# Antibody variants against the TusC homolog of Pseudomonas aeruginosa

The target is the protein TusC homolog from Pseudomonas aeruginosa.

Target sequence: MSQSLLIISRQSPWSGPSAREALDIALAGGAFDLPVGMLFLDDGAFQLAPGQHPAHLQQKDLQANLQALPMFGVDDLYVSARSLRERGLAEERLALAVEVLDDQALRDLLQRYDQVITL

Starting antibody Fv, with heavy and light chains each numbered sequentially: VH: EVQLVQSGAEVKKPGESLKISCKGSGYTFTSQKIGWVRQMPGKGLEWMGIINPGIGKTRYSPSFQGQVTISADKSITTAYLQWSSLKASDTAMYYCARPLYLYILGYWGQGTLVTVSS VL: DIVMTQTPLSSPVTLGQPASISCRSSQSLVRYNGVTYLSWLQQRPGQPPRLLIYDLSNRFSGVPDRFSGSGAGTDFTLKISRVEAEDVGVYYCMQDLNKTITFGGGTKVEIK

Structure prediction before any mutation:
């Protein structure tokens, strides 16, 4: 049984390389057929900002690459509902199809992965 | 309140096509998957498959791969189960179900009875 | 495919008495992290299935505390501490390991 990996992406696109590094790890894992999921948490929620949001204007290349995740077999994508609310991001307007989780579901999700890394 | 409302009962003949629907409301439709479950008369539950309506990607049970088509139209928050050529053995109750999260089927539609007979 | 086997097929119970339903999986439903990928559903007569328990022992919202789940590895139990008239129906175990779903064959709970 392959070990599953959850990647928690917590950084905004403008706060350094971590958002891109999380993406690259996810894409690599998918390319090797590892069971990989990705959770957008805290400022990482800004990576999902819609086209008219100021955060999107600063991250067009990153967001284009995020759209590739399902093609590489990484289609278990999640975001914290609380992180969206605290940042004024409407879940029906996100730029990427993600599963929106409240805090209880988020805790349960973390328990279902064999490994969790946070960037 | 999360609700899944399915299309009404169908009476069909073998060889006919059919598309039944499941309309989701009370949540962001593209944020959750929708699955389909068959229950033949007097029998248990059988998972048929699941779709991510945000990306259109489906996963089928091996028993149903190639037998049905699962699809979604996110603009009207509706998932579909479709046959190109019905058989009498397709007579069953069909449920759509949305996960609580991942693949834990937590919210269920009311069911659509499909009857296929000459 | 993971095969789920339920026993008994039928469980007649006196009102107010406990009921116990067993489910066995063909392989372990536990991953390294200790999570058990097992859920329980209830289907009352003429109604769709309803989620009762997920991840072995977590009660879903609105489910009375008389329902509890337990088990280890491949052997699982749903208990109803005091059966009520509305508990009549068919109960299914469900596994969701590896992004696939299979159900047990069902156990009918009825009042005798």
């Amino acid at each position: 049984m392959s070990q599953s990996l959850l990647i928690i992406s917590r950084q905004s696109p403008w706060s350094g390389p971590s958002a891109r590094e999380a993406l690259d790890i996810a894409l690599a894992g998918g390319a090797f057929d590892l069971p990989v999921g990705m959770l957008f948490l805290d400022d990482g929620a800004f990576q999902l900002a819609p086209g008219q949001h100021p955060a999107h204007l600063q991250q067009k290349d990153l967001q284009a690459n995020l759209q590739a995740l399902p093609m590489f077999g990484v289609d278990d994508l999640y975001v914290s509902a609380r992180s969206l609310r605290e940042r004024g991001l409407a879940e029906e307007r996100l730029a990427l199809a993600v599963e929106v989780l409240d805090d209880q579901a988020l805790r349960d999700l973390l328990q279902r992965y064999d490994q969790v890394i946070t960037l | 309140e999360v609700q899944l409302v399915q299309s009404g009962a169908e009476v069909k003949k073998p060889g006919e096509s059919l598309k039944i629907s499941c309309k989701g409301s009370g949540y962001t439709f593209t944020s959750q998957k929708i699955g389909w479950v068959r229950q033949m008369p007097g029998k248990g539950l059988e998972w048929m498959g699941i779709i991510n309506p945000g990306i259109g990607k489906t996963r089928y049970s091996p028993s149903f791969q190639g037998q049905v088509t699962i699809s979604a139209d996110k603009s009207i928050t509706t998932a579909y189960l479709q046959w190109s050529s019905l058989k009498a053995s397709d007579t069953a109750m069909y449920y759509c179900a949305r996960p609580l999260y991942l693949y834990i089927l937590g919210y269920w539609g009311q069911g659509t009875l499909v009857t296929v007979s000459s | 495919d993971i095969v789920m086997t339920q026993t008994p097929l039928s469980s007649p119970v006196t009102l107010g008495q406990p009921a116990s339903i067993s489910c066995r999986s063909s392989q372990s439903l536990v991953r390294y992290n200790g999570v058990t990928y097992l859920s329980w559903l209830q289907q009352r007569p003429g109604q769709p299935p309803r989620l009762l328990i997920y991840d072995l022992s977590n009660r879903f919202s609105g489910v009375p505390d008389r329902f509890s789940g337990s088990g280890a590895g491949t052997d699982f139990t749903l208990k109803i501490s005091r059966v009520e008239a509305e508990d009549v129906g068919v109960y299914y175990c469900m596994q969701d390991l590896n992004k696939t779903i299979t159900f047990g064959g069902g156990t009918k709970v009825e009042i005798k």

All structures and effects on binding described here are computed predictions, not measurements.

## 1. Light N33Y

Light N33, in CDR-L1, hydrogen-bonds to the backbone of target Q111 and Y113 and rests against Q111 and R112. The N33Y variant is inferior by the score, so the starting design remains the reference, meaning the best design so far.

The tyrosine lies against target Y113 and D114 and bonds to the D114 backbone. The original hydrogen bonds disappear, as do salt bridges from heavy K33 to target D76 and from light R31 to target D114. The cost may lie in these losses together, since none can be singled out.

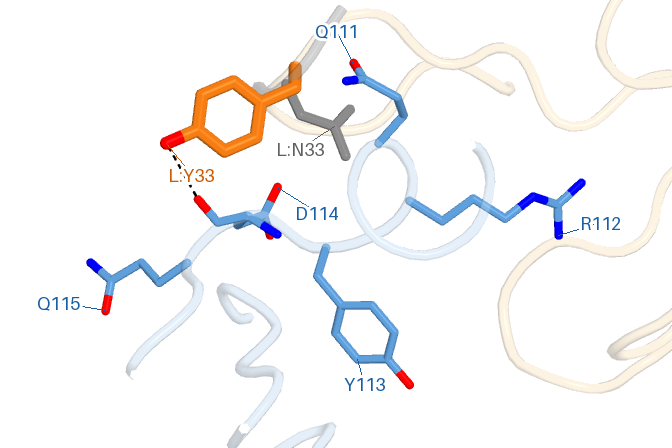
Light N33Y beside target Q111 to Q115, with the old side chain gray, the new one orange and target residues blue. Each close-up shows one of several predicted models, with close polar atoms joined by dashes; the text follows the consensus of the predictions, so the two can differ.

## 2. Heavy Y101I

In CDR-H3, heavy Y101 hydrogen-bonds to target D108 and leans on D108 and R112. With isoleucine here, the design is slightly superior by the score and becomes the reference.

The isoleucine touches target A105 and D108, while light N33 trades a hydrogen bond to target Y113 for bonds to D114. A compact aliphatic group may fit this helical surface well enough to offset the lost hydroxyl.

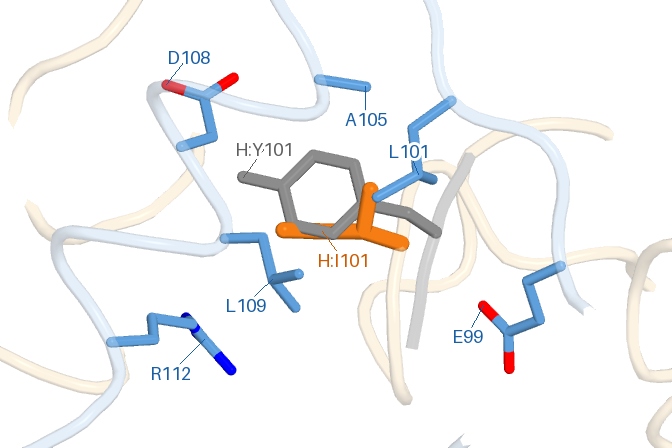
Heavy Y101I with target A105, D108, L109 and R112.

## 3. Heavy K57Y

Heavy K57, in CDR-H2, lies against the target loop residue D75 and forms a salt bridge with it. Mutation to tyrosine leaves the score about level and is not kept.

The ring contacts target P70 and D75, and heavy R59 takes over the pairing with D75, which may compensate for the missing lysine.

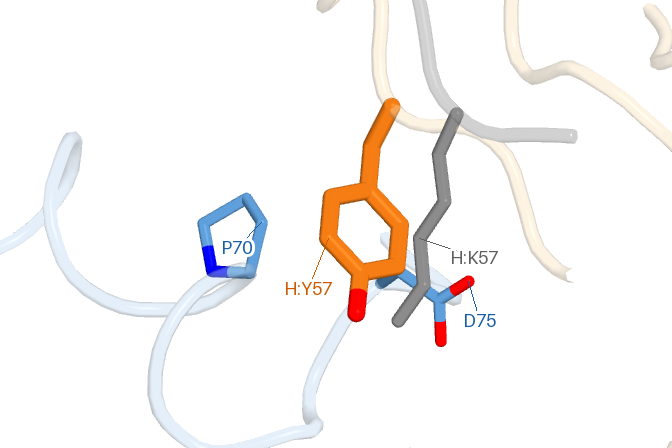
Heavy K57Y with target P70 and D75.

## 4. Light R31Q

Light R31, in CDR-L1, touches target M1, bonds to the S2 backbone and pairs with the charge of D114. By the score, R31Q is comparable to the reference, which stays in place.

The glutamine only grazes target S2 and D114. New hydrogen bonds elsewhere, from heavy Q32 to target E99 and from light N33 to the target Q111 backbone, may balance the loss.

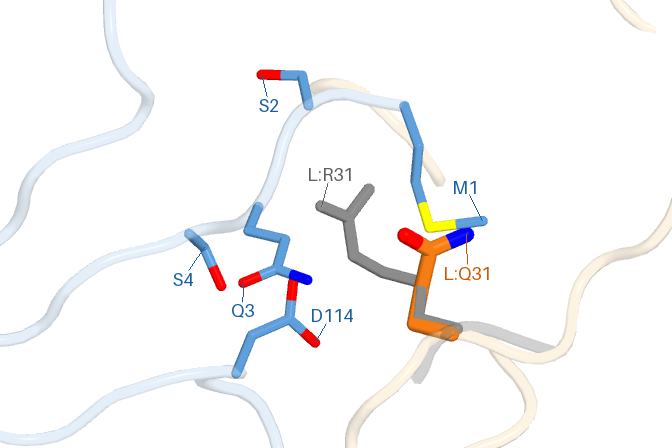
Light R31Q with target M1, S2 and D114.

## 5. Heavy Q32T

Heavy Q32, in CDR-H1, makes only glancing contact with target E99, V100 and L101. Shortening it to threonine makes no appreciable difference to the score, and glutamine is retained.

The threonine just reaches target E99, so one marginal contact seems to replace another.

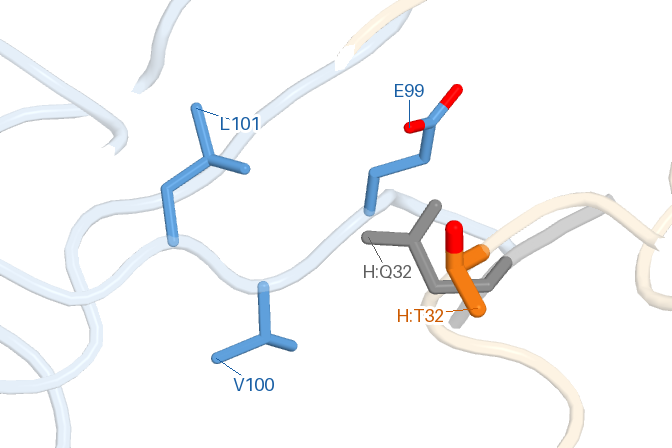
Heavy Q32T with target E99, V100 and L101.

## 6. Heavy I55W

This mutation puts tryptophan in place of heavy I55, a CDR-H2 residue resting on target P70 and D75. The variant scores about the same as the reference and is set aside.

The indole keeps both contacts and extends to target A97, while light N33 loses a hydrogen bond to target D114. There appears to be room for bulk here, but little reward for it.

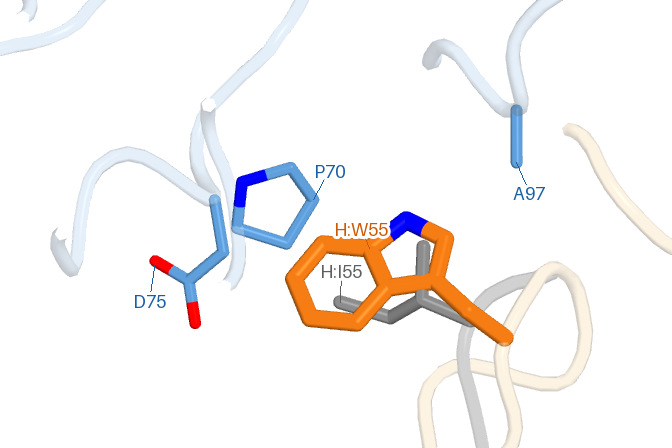
Heavy I55W with target P70, D75 and A97.

## 7. Light D96E

Light D96, in CDR-L3, forms a salt bridge with target R112. D96E preserves the charge and lengthens the side chain by one methylene group. The variant is far inferior by the score, and aspartate stays.

No reliable bound arrangement emerges from the prediction, so there are no new contacts to interpret. One possibility is that the pairing with target R112 needs the short reach of aspartate.

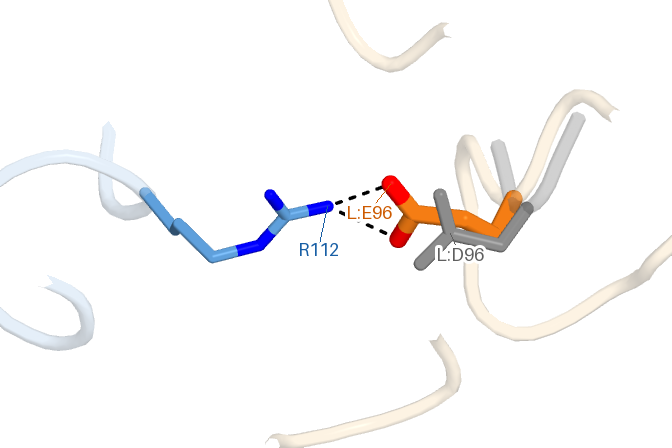
Light D96E with target R112.

## 8. Light Y32P

Light Y32, in CDR-L1, sits against target Q3 and D114. Proline in its place proves slightly superior by the score and is carried forward.

The proline keeps the contact with target D114, and neighbouring light N33 gains one with target Q111. Because proline restricts the backbone, it may steady the loop in a suitable shape.

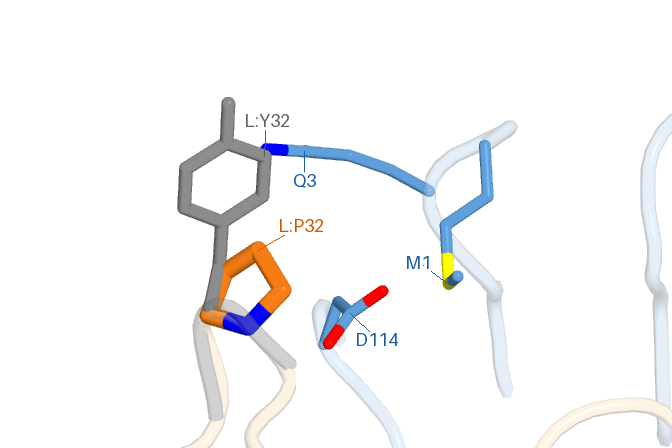
Light Y32P with target M1, Q3 and D114.

## 9. Heavy Q32H

Heavy Q32, still at the fringe of target E99, V100 and L101, is changed to histidine. This variant is superior by the score and becomes the reference.

The histidine merely brushes target V100, and nothing shifts elsewhere. These contacts do not explain the gain.

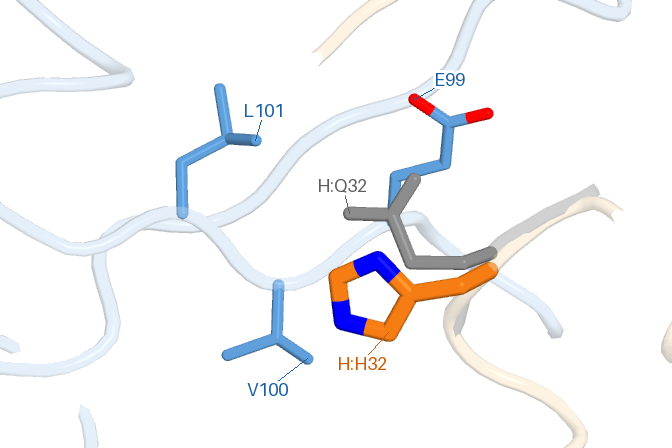
Heavy Q32H with target E99, V100 and L101.

## 10. Light Y54K

The framework residue light Y54 touches target D108 and hydrogen-bonds to it. With lysine substituted, the score is essentially unchanged, and the reference holds.

The lysine forms a salt bridge with target D108, while heavy I55 loses contact with target P70 and light V35 with target R112. Charged groups are costly to remove from water, so the ion pair may be worth no more than the tyrosine contact.

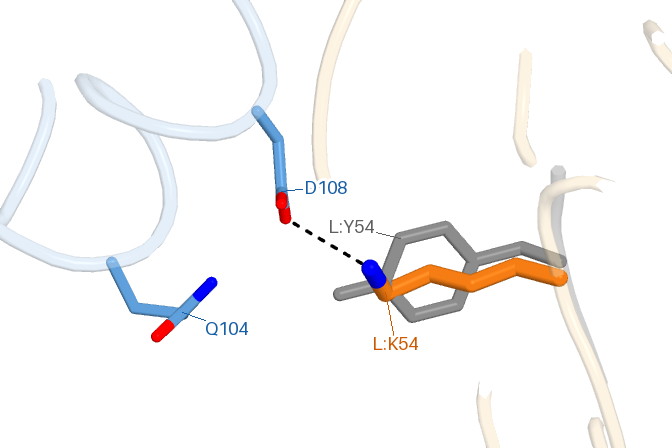
Light Y54K with target Q104 and D108.

## 11. Heavy L102Q

Heavy L102, in CDR-H3, presses against target L109 and R112. Glutamine is similar in size but has a polar tip. By the score, L102Q is superior, and it joins the reference.

The glutamine still touches target L109 and adds hydrogen bonds to Y78 and R112. This site, where a strand meets a helix, apparently offers polar partners that leucine cannot use.

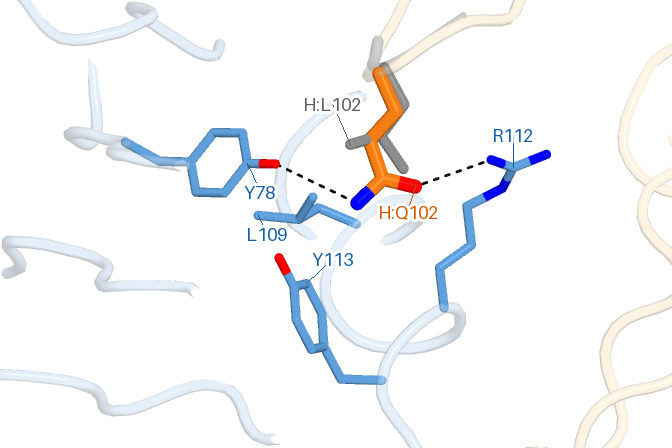
Heavy L102Q with target Y78, L109, R112 and Y113.

## 12. Light Y37F

Light Y37, in CDR-L1, lies against target R112 and hydrogen-bonds to its backbone. Y37F removes the hydroxyl. The result is slightly superior by the score and is adopted.

The ring stays on target R112. Heavy Q102 gains a hydrogen bond to target Y113, and light N33 exchanges several contacts for bonds to the backbone of target Q111 and Y113. Removing the hydroxyl may let these neighbours settle more favorably.

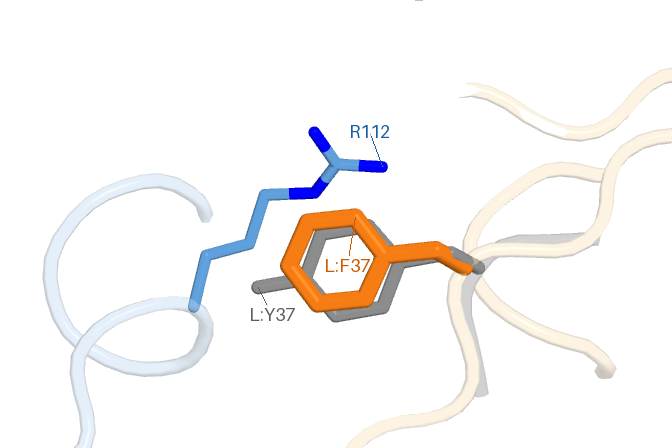
Light Y37F with target R112.

## 13. Heavy L100Y

Heavy L100, in CDR-H3, has no persistent contact with the target. Mutating it to tyrosine gives a variant that is slightly superior by the score, and this becomes the reference.

The tyrosine reaches target A105 and D108 and hydrogen-bonds to D108, although heavy S31 loses a backbone bond to target V100. The gain probably comes from bringing an unused position onto the helix.

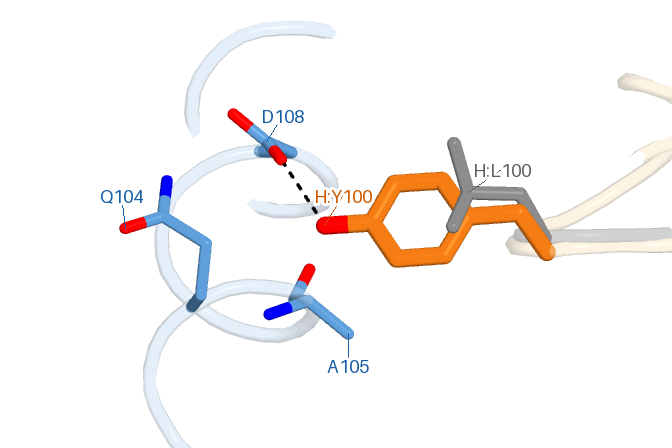
Heavy L100Y with target Q104, A105 and D108.

## 14. Heavy I104D

Heavy I104, also in CDR-H3, rests against target R112. The I104D variant is on a par with the reference by the score and is not retained.

The aspartate forms a salt bridge with target R112. That arginine already pairs with light D55 and D96, so another acid may add no more than the nonpolar contact it replaces.

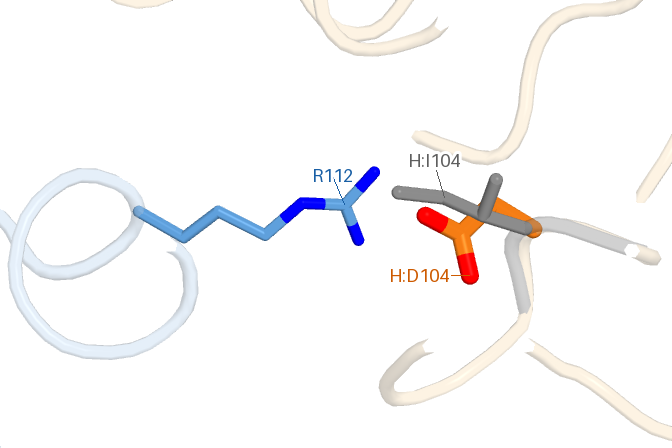
Heavy I104D with target R112.

## 15. Heavy K57Y

Heavy K57 still touches target D75 and pairs with its charge, and the tyrosine mutation is now made in the current reference. The score hardly moves, so lysine remains.

The ring lies on target D75, and heavy S31 gains hydrogen bonds to target E91 and the V100 backbone. In both backgrounds, contacts gained elsewhere seem to make up for the lost salt bridge.

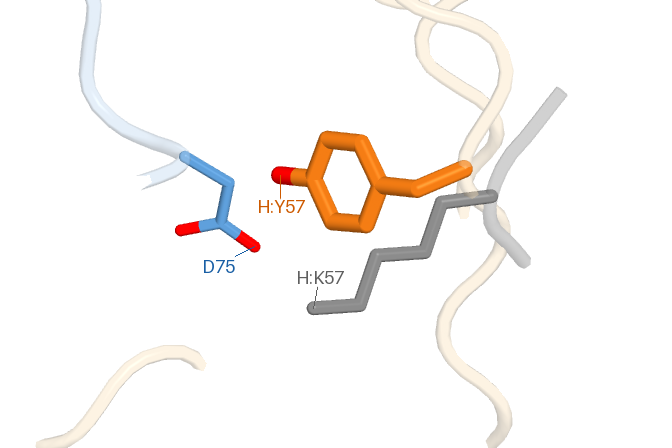
Heavy K57Y with target D75.

## 16. Heavy Y100F

Heavy Y100 contacts target A105 and D108 and hydrogen-bonds to the latter. Y100F keeps the ring without its hydroxyl. This variant is inferior by the score, and the reference keeps tyrosine.

Phenylalanine touches target A105 but no longer engages D108, and the return of the heavy S31 bond to target V100 does not compensate. Together with the leucine comparison, this suggests that the hydroxyl is what makes tyrosine useful here.

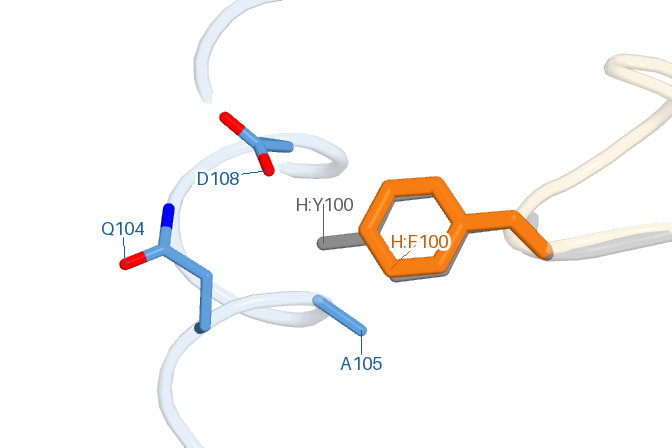
Heavy Y100F with target Q104, A105 and D108.

## 17. Heavy T30F

Heavy T30, in CDR-H1, only skims target A97 and V98. Phenylalanine at this position is neither superior nor inferior by the score, and it is not carried forward.

The ring settles against target E92. An acidic loop residue probably offers little to a large hydrophobic group.

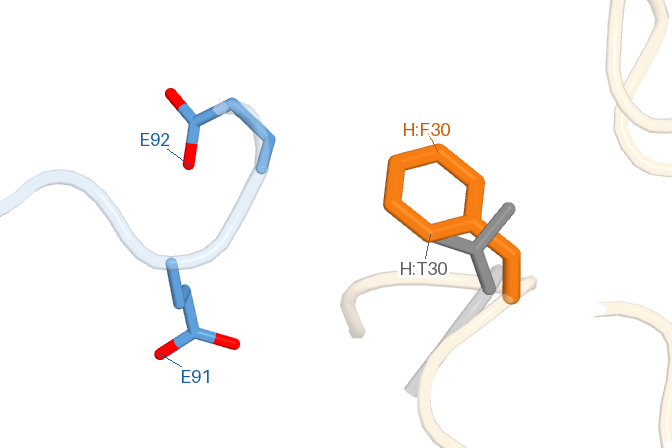
Heavy T30F with target E91 and E92.

## 18. Light N33W

Light N33 now hydrogen-bonds to the backbone of target Q111, R112 and Y113, touches Y113 and D114, and bonds to D114 through its own backbone. Replacing it with tryptophan yields a roughly equal score, leaving the reference unchanged.

The tryptophan lies against target D114 without any of those hydrogen bonds. The contacts do not show why this is tolerated when N33Y is inferior, though the two mutations are made in different backgrounds.

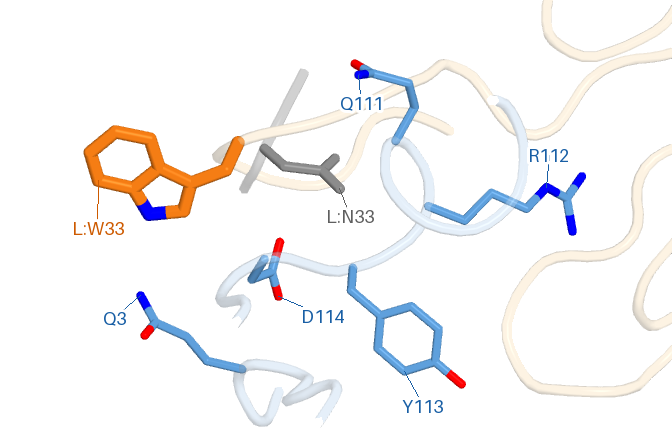
Light N33W with target Q3 and Q111 to D114.

## 19. Heavy Q102E

Heavy Q102 hydrogen-bonds to target Y78, R112 and Y113 and touches L109. Q102E turns its amide into a carboxylate. By the score the two are about equivalent, and glutamine is kept.

The glutamate preserves the contacts with target Y78 and L109 and forms a salt bridge with R112. A polar tip at this length seems to matter more than its charge.

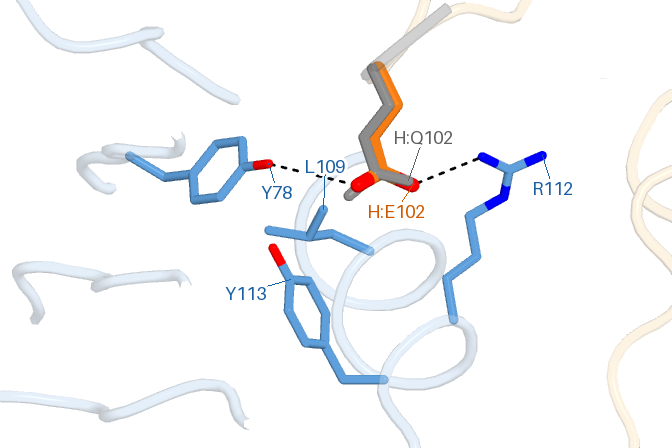
Heavy Q102E with target Y78, L109, R112 and Y113.

## The resulting design and what the target wants

The best design is the variant from section 13, which carries heavy Q32H, L100Y, Y101I and L102Q with light Y32P and Y37F. It is far superior to the starting design by the score, and its interface is predicted with confidence.

Final sequence: VH: EVQLVQSGAEVKKPGESLKISCKGSGYTFTSHKIGWVRQMPGKGLEWMGIINPGIGKTRYSPSFQGQVTISADKSITTAYLQWSSLKASDTAMYYCARPYIQYILGYWGQGTLVTVSS VL: DIVMTQTPLSSPVTLGQPASISCRSSQSLVRPNGVTFLSWLQQRPGQPPRLLIYDLSNRFSGVPDRFSGSGAGTDFTLKISRVEAEDVGVYYCMQDLNKTITFGGGTKVEIK

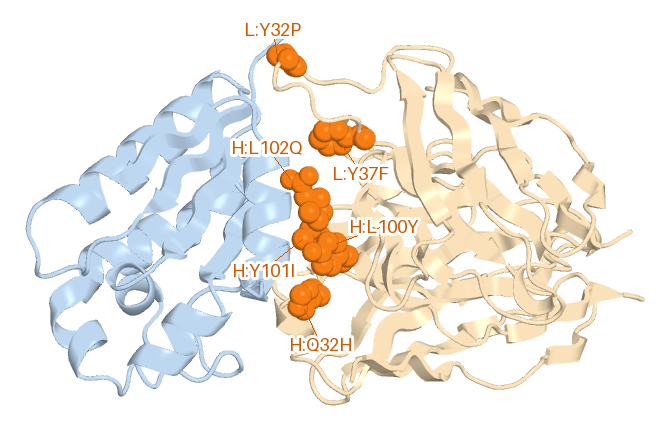
The whole final complex, with the target pale blue, the binder pale orange and side chains that differ from the start as orange spheres.

The predictions favor a binder centred on the target helix bearing A105, D108, L109 and R112. In CDR-H3, they prefer tyrosine at heavy 100 to bond with target D108, and a polar glutamine or glutamate at heavy 102 to reach target Y78 and R112. Compact isoleucine has a slight edge at heavy 101. Around target R112, they favor the short acid at light 96, accompanied in the models by light D55, and slightly prefer phenylalanine to tyrosine at light 37.

At the edges, proline is mildly favored at light 32, beside target D114. Histidine is favored at heavy 32, where it bonds to the target V100 backbone in the final model, although that bond is absent when the mutation first appears.

The changes to avoid are lengthening light D96 to glutamate, removing the hydroxyl of heavy Y100 and, at least in the starting background, placing tyrosine at light 33. Larger aromatic groups at heavy 30, 55 and 57, and new salt bridges from light 54 or heavy 104, are tolerated but bring no predicted gain in binding.